Mutating an antibody Fv against an archaeal Amphi-Trp domain-containing protein

The surface covered by this antibody Fv was a largely helical face of an archaeal Amphi-Trp domain-containing protein, together with adjoining loops. It offered tryptophans and small hydrophobic residues alongside several acidic side chains. None of these antibodies was made or assayed, so all structures and outcomes are predictions.

Target sequence: METFDGDEAERRAVARHARDLADSGRYAADADVELTPEHVVVQLADAPEGSPADRWNWWLGALEVAHGGYAEFRLRNREE

Starting Fv: VH: QVQLQESGPGLVKPSETLSLTCTVSGFSVSLANLHWVRQAPGKGLEWLGVIFPDGITIYNTPFTSRLTISVDTSKNQFSLKLSSVTAADTAVYYCARTFGGRFVHWGQGTLVTVSS VL: EIVLTQSPDFQSVTPKEKVTITCRASQSISSHLHWYQQKPDQSPKLLIKHASTLESGIPSRFSGSGSGTDFTLTINSLEAEDAATYYCQQQIGFPATFGQGTKLEIK

Folding the sequences together gives this model.
Amino acid sequence: METFDGDEAERRAVARHARDLADSGRYAADADVELTPEHVVVQLADAPEGSPADRWNWWLGALEVAHGGYAEFRLRNREE
Amino acid sequence: QVQLQESGPGLVKPSETLSLTCTVSGFSVSLANLHWVRQAPGKGLEWLGVIFPDGITIYNTPFTSRLTISVDTSKNQFSLKLSSVTAADTAVYYCARTFGGRFVHWGQGTLVTVSS
Amino acid sequence: EIVLTQSPDFQSVTPKEKVTITCRASQSISSHLHWYQQKPDQSPKLLIKHASTLESGIPSRFSGSGSGTDFTLTINSLEAEDAATYYCQQQIGFPATFGQGTKLEIK
Repeated sequence: METFDGDEAERRAVARHARDLADSGRYAADADVELTPEHVVVQLADAPEGSPADRWNWWLGALEVAHGGYAEFRLRNREE
Repeated sequence: QVQLQESGPGLVKPSETLSLTCTVSGFSVSLANLHWVRQAPGKGLEWLGVIFPDGITIYNTPFTSRLTISVDTSKNQFSLKLSSVTAADTAVYYCARTFGGRFVHWGQGTLVTVSS
Repeated sequence: EIVLTQSPDFQSVTPKEKVTITCRASQSISSHLHWYQQKPDQSPKLLIKHASTLESGIPSRFSGSGSGTDFTLTINSLEAEDAATYYCQQQIGFPATFGQGTKLEIK
């Protein structure tokens, strides 16, 4: 079982979870705007350094503090 | 050339609302996480809150009932309102931008004095 | 909330000497600890990111170390322009927090 250092596979997983979050309608209802790729990129860049999954989960933590109910969109780290 | 500049009244009366604006150039307020940080005279830095590109805000716990951060994308500005001020709110107020959780760009700061 | 506690609060130092400032986090923050310099009447300036990486343009006499909860900022061979207040900072979650600051003065 061969893995990249987690970057490419994790980036694809982040993209899928972002689409799932957008499709759920939860983000649009809470933020009153649609989730865009540009906004996701801003948040991944502002997160503490780490894997794409760690950065995504950091932002979900921010959304959880602001609104609650975002834990289900969390990505598992590849170590889990 | 990134610049942030705070503006607003330097004197506010007790019980009134402190209102500041940060004018941004060199980047779009819609593509950054934007913060307010203050510093009472002779004291340390205190984080007040953040506004995200989508308008979501998080405020530091002591300020949740008094603080509002908002953005005006058409003017490339974001603002702070702090209601019911007291002398304890006298401080230099900074607007700032983060990358990787680090405060990389800061305004020059503006002193707001709360006094009768 | 993650509390950052700096030591000492204040230090008076002779030029050319080595200065050590510590920052202790109330819980592990891995290496996500950053250091700022603030001179009188100026905005803070980022010195060191991720505990030990110098920001571009910062003199090599500044260095940082630590991981987990205990962090150190070192100035080797202090210069007069280094008289300032130094802050540690983190944002691995919310709220962002700063240490209370360490003021350095020149004897």

H: and L: mark the antibody's heavy and light chains, each numbered sequentially, and target residues have no prefix. Each design was built on and compared with the working design, meaning the best so far, initially the starting Fv.

The first design, H:Asp54→Lys in CDR-H2, ranked worse. The aspartate had hydrogen-bonded to Tyr27 and rested against Tyr27 and Ala31. Lysine lay against Val33 and His39 instead, apparently a poor exchange.

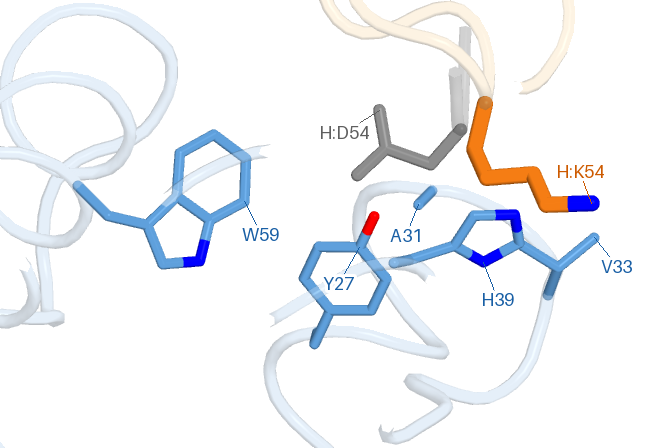
H:Asp54→Lys, with the old side chain in gray, the new one in orange, and target residues including Tyr27, Val33 and His39 in blue. In every panel, a dashed line is a polar contact in that particular model; the text goes by what most predictions agree on, which may be fewer bonds.

Pairing H:Asn33→Arg in CDR-H1 with L:Ile92→Tyr in CDR-L3 was predicted to be advantageous, and both entered the working design. The asparagine had hydrogen-bonded to Gln43 and Asp46. Arginine kept a bond to Gln43, reached the backbone of both residues, formed a salt bridge with Asp46 and leaned on Trp58. The tyrosine gave up isoleucine's contact with Pro48 and only grazed Trp58. A long, positive side chain plausibly suited this acidic spot, but this comparison could not divide the credit.

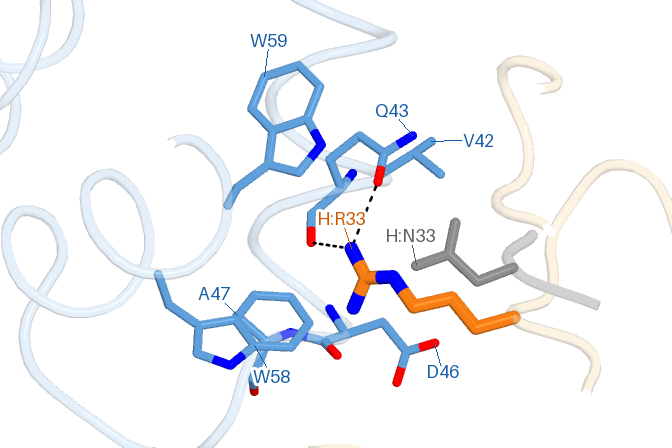
H:Asn33→Arg, shown with Gln43, Asp46 and Trp58.

H:Phe52→Tyr in CDR-H2 was far inferior by the score. The phenylalanine had nestled against Trp58, Trp59 and Ala62, while the mutant could not be placed reliably on the target. An added hydroxyl may be hard to accommodate in that hydrophobic patch, though there was no dependable structure to confirm it.

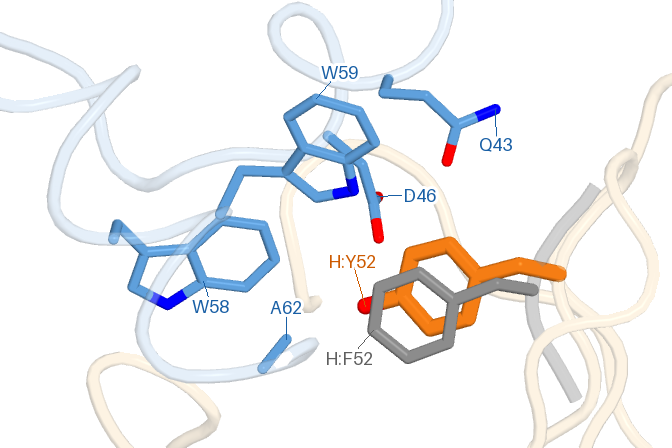
H:Phe52→Tyr, shown with Trp58, Trp59 and Ala62.

In the same loop, H:Gly55→Tyr ranked worse. Glycine had just brushed Asp32, and tyrosine found no lasting partner on the target. The loop may have needed glycine's backbone freedom, but the contacts gave no clear explanation.

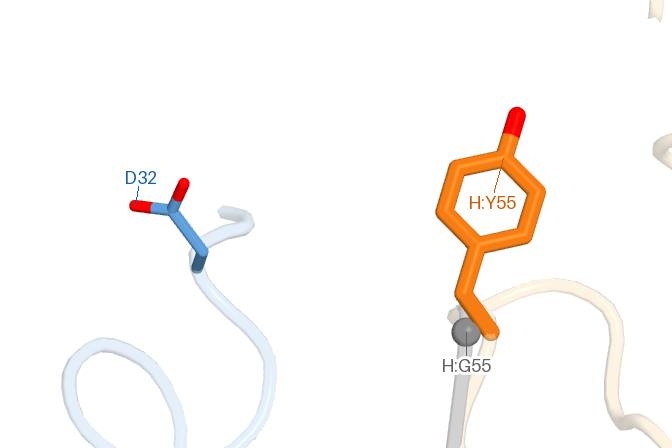
H:Gly55→Tyr, shown with Asp32.

H:Gly100→Ala in CDR-H3 was predicted to be damaging. Alanine retained glycine's backbone hydrogen bond to Asp46 and added one between the two main chains. However, H:Asp54 lost its backbone bond to Asp32 and H:Ile56 lost contact with Asp30, which may have outweighed the local gain.

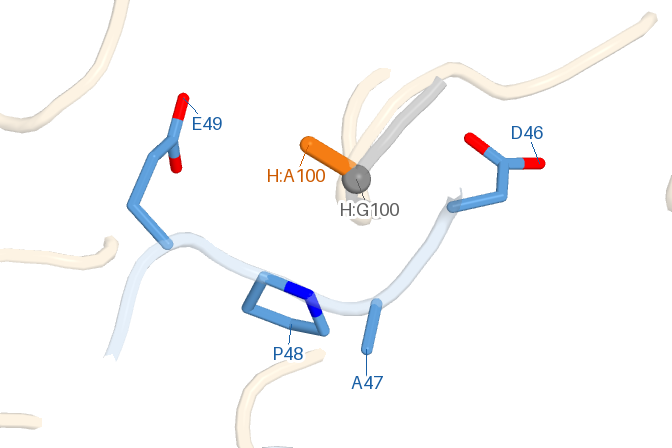
H:Gly100→Ala, shown with the stretch from Asp46 to Glu49.

With H:Asp54→Gly, the Fv ranked better and became the working design. The aspartate's contacts with Tyr27 and Ala31 disappeared, but the main-chain bond to Asp32 survived. Nearby, H:Pro53 gained contact with Val42 and a backbone hydrogen bond to Gln43, and H:Ile58 reached Ala66. Removing the side chain probably let CDR-H2 settle in a way that neither aspartate nor lysine allowed.

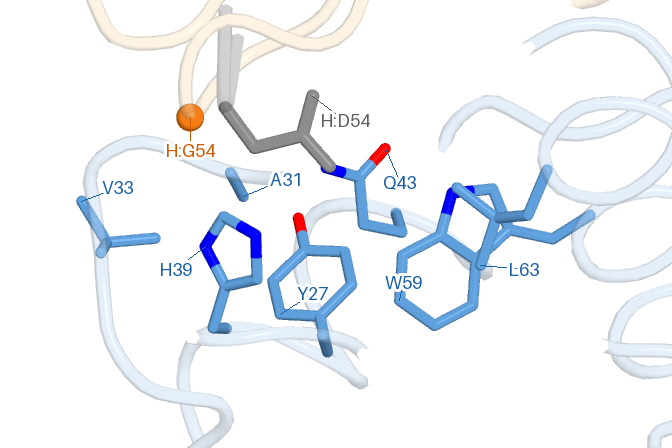
H:Asp54→Gly, shown with Tyr27, Ala31 and Gln43.

The CDR-L1 mutation L:His32→Tyr was inferior by the score. Both rings sat against Pro48 and Glu49 and hydrogen-bonded to the Glu49 backbone, so the contacts left the difference unexplained.

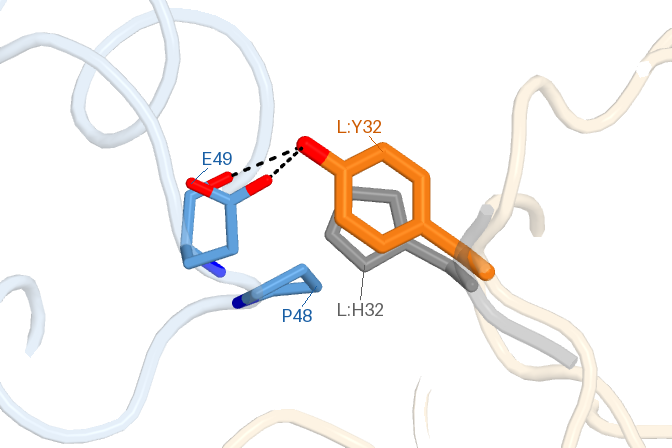
L:His32→Tyr, shown with Pro48 and Glu49.

H:Gly100→Arg was superior by the score and was carried forward. Arginine preserved glycine's backbone bonds to Asp46, added a hydrogen bond to the Ala45 backbone and lay along Asp46, Ala47 and Glu49. Its neighbor H:Phe99 also came into contact with Asp46. Unlike alanine, arginine had the reach and charge to complement this acidic stretch, which seemingly outweighed its closeness to the positive Arg55.

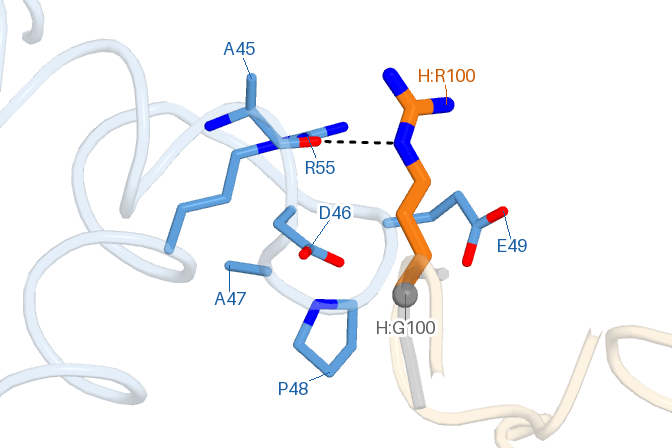
H:Gly100→Arg, shown with Ala45, Asp46, Glu49 and Arg55.

Back in CDR-H2, H:Ile56→Gly ranked far worse. Isoleucine had filled the space among Asp30, Ala31, Leu63 and His67, whereas glycine only skimmed His67. H:Arg33, H:Phe52 and H:Pro53 lost contacts too, suggesting that this hydrophobic side chain helped seat the surrounding interface.

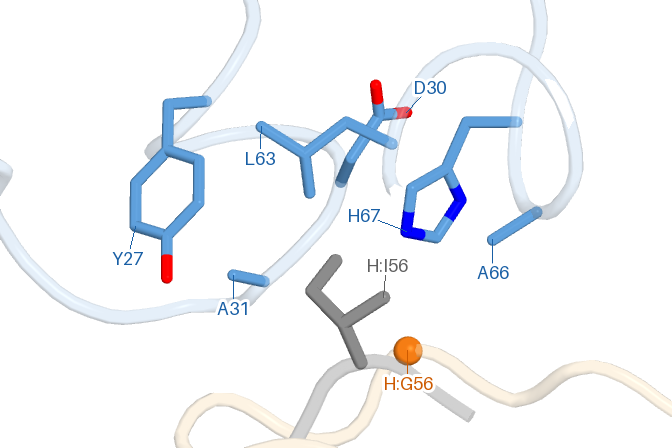
H:Ile56→Gly, shown with Asp30, Ala31, Leu63 and His67.

The combination of H:Gly54→Asp and H:Arg100→Asn was predicted to be damaging. Aspartate recovered its contacts with Tyr27 and Ala31, while those from H:Pro53 to Gln43 and from H:Ile58 to Ala66 were lost. Asparagine bonded to the backbone from Ala45 to Ala47 and still touched Glu49, but lacked arginine's charge and its packing against Asp46 and Ala47. Either mutation could have been responsible.

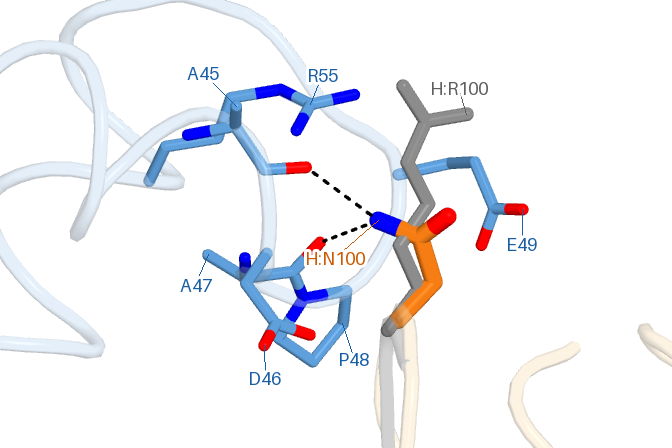
H:Arg100→Asn, shown with Ala45, Asp46, Ala47 and Glu49.

Reverting H:Arg33→Asn on its own ranked worse. Asparagine held only a hydrogen bond to Gln43, without the Asp46 salt bridge or the Trp58 contact, and H:Phe52 came away from Trp58 and Trp59. This isolated a benefit of H:Arg33, which had arrived as half of a pair.

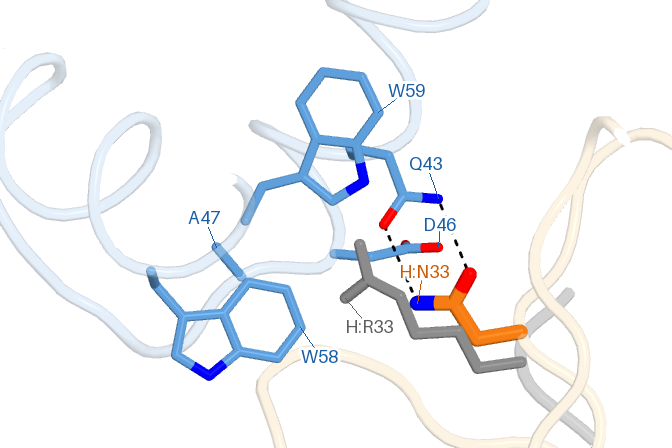
H:Arg33→Asn, shown with Gln43, Asp46, Trp58 and Trp59.

H:Ile56→Val was predicted to be tolerated, ranking about the same, and the working design kept isoleucine. Valine still touched Ala31 and Leu63, though no longer Asp30 or His67. Set beside the glycine result, this suggested that the hydrophobic contacts with Ala31 and Leu63 mattered most.

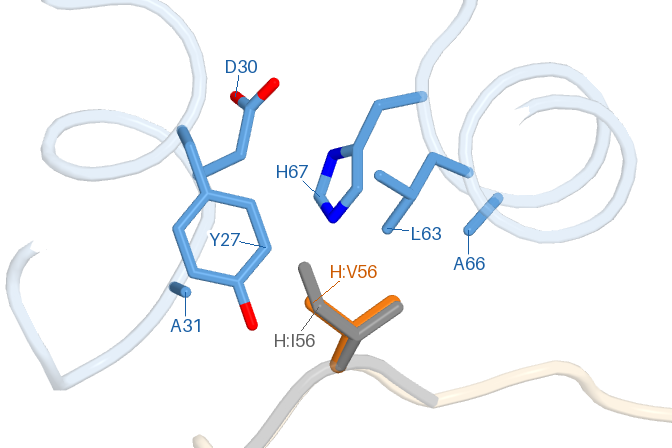
H:Ile56→Val, shown with Asp30, Ala31, Leu63 and His67.

L:Tyr92→Asp came out roughly level by the score, so tyrosine stayed. Both residues hydrogen-bonded to Trp58 through their own backbone, which probably explained why such different side chains were interchangeable. L:His32 lost its packing against Glu49 at no evident cost.

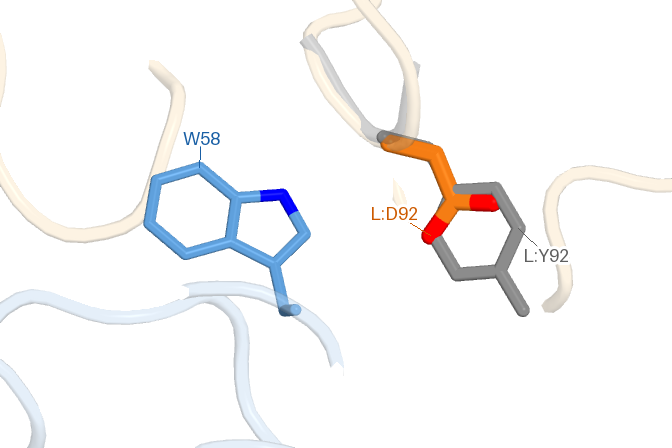
L:Tyr92→Asp, shown with Trp58.

H:Arg33→Asn together with H:Arg102→Ala in CDR-H3 was predicted to be severely damaging. Asparagine hydrogen-bonded to Gln43 and Asp46 but could not replace the salt bridge, and H:Phe52 slipped off Trp58 and Ala62. H:Arg102 had formed a salt bridge with Glu49, whereas alanine made no stable contact. Because the H:Arg33 reversion alone had cost less, the extra drop pointed to a contribution from H:Arg102.

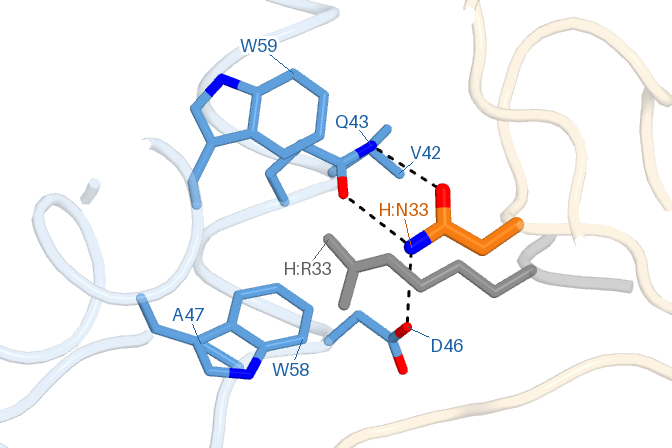
H:Arg33→Asn, shown with Val42, Gln43, Asp46 and Trp58.

A design carrying H:Gly54→Asp and H:Arg100→Ser ranked far worse. Aspartate again met Tyr27 and Ala31, and H:Pro53 again lost its bond to Gln43. Serine hydrogen-bonded to Asp46 and the Ala47 backbone but reproduced none of arginine's packing, and H:Phe99 parted from Asp46. The earlier design with H:Asp54 and H:Asn100 differed only at position 100 and had lost less, so serine appeared the poorer substitute, perhaps because it covered less of the target.

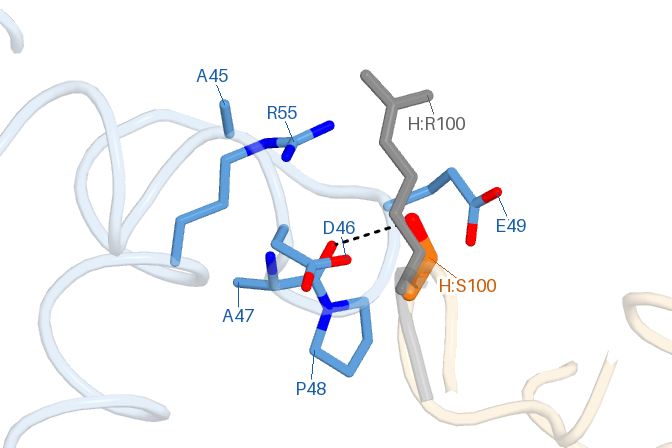
H:Arg100→Ser, shown with Ala45, Asp46, Ala47 and Glu49.

The best design overall combined H:Asn33→Arg, H:Asp54→Gly, H:Gly100→Arg and L:Ile92→Tyr. It ranked far better than the starting Fv, and its interface was predicted with confidence.

Final Fv: VH: QVQLQESGPGLVKPSETLSLTCTVSGFSVSLARLHWVRQAPGKGLEWLGVIFPGGITIYNTPFTSRLTISVDTSKNQFSLKLSSVTAADTAVYYCARTFRGRFVHWGQGTLVTVSS VL: EIVLTQSPDFQSVTPKEKVTITCRASQSISSHLHWYQQKPDQSPKLLIKHASTLESGIPSRFSGSGSGTDFTLTINSLEAEDAATYYCQQQYGFPATFGQGTKLEIK

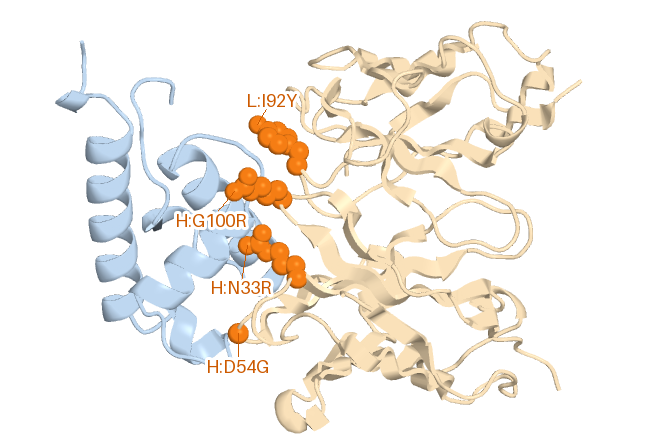
The final complex, with the target in pale blue, the Fv in pale orange and side chains that differ from the start as orange spheres.

Against this target, the predictions favored long, positive side chains facing the stretch from Gln43 to Glu49. H:Arg33 paired with Asp46, H:Arg102 paired with Glu49, and H:Arg100 lay along both. They also favored hydrophobic cover for the helix running from Trp58 to His67, with phenylalanine at H:52 and isoleucine or valine at H:56. H:Ile58 and L:Phe94 touched that helix too but were never varied. Glycine was preferred at H:54 and H:55, while L:92 accepted either tyrosine or aspartate.

The changes to avoid, for predicted binding, were shortening the three arginines, stripping the side chain from H:56, adding bulk at the two CDR-H2 glycines, and putting tyrosine in place of L:His32 or, especially, H:Phe52.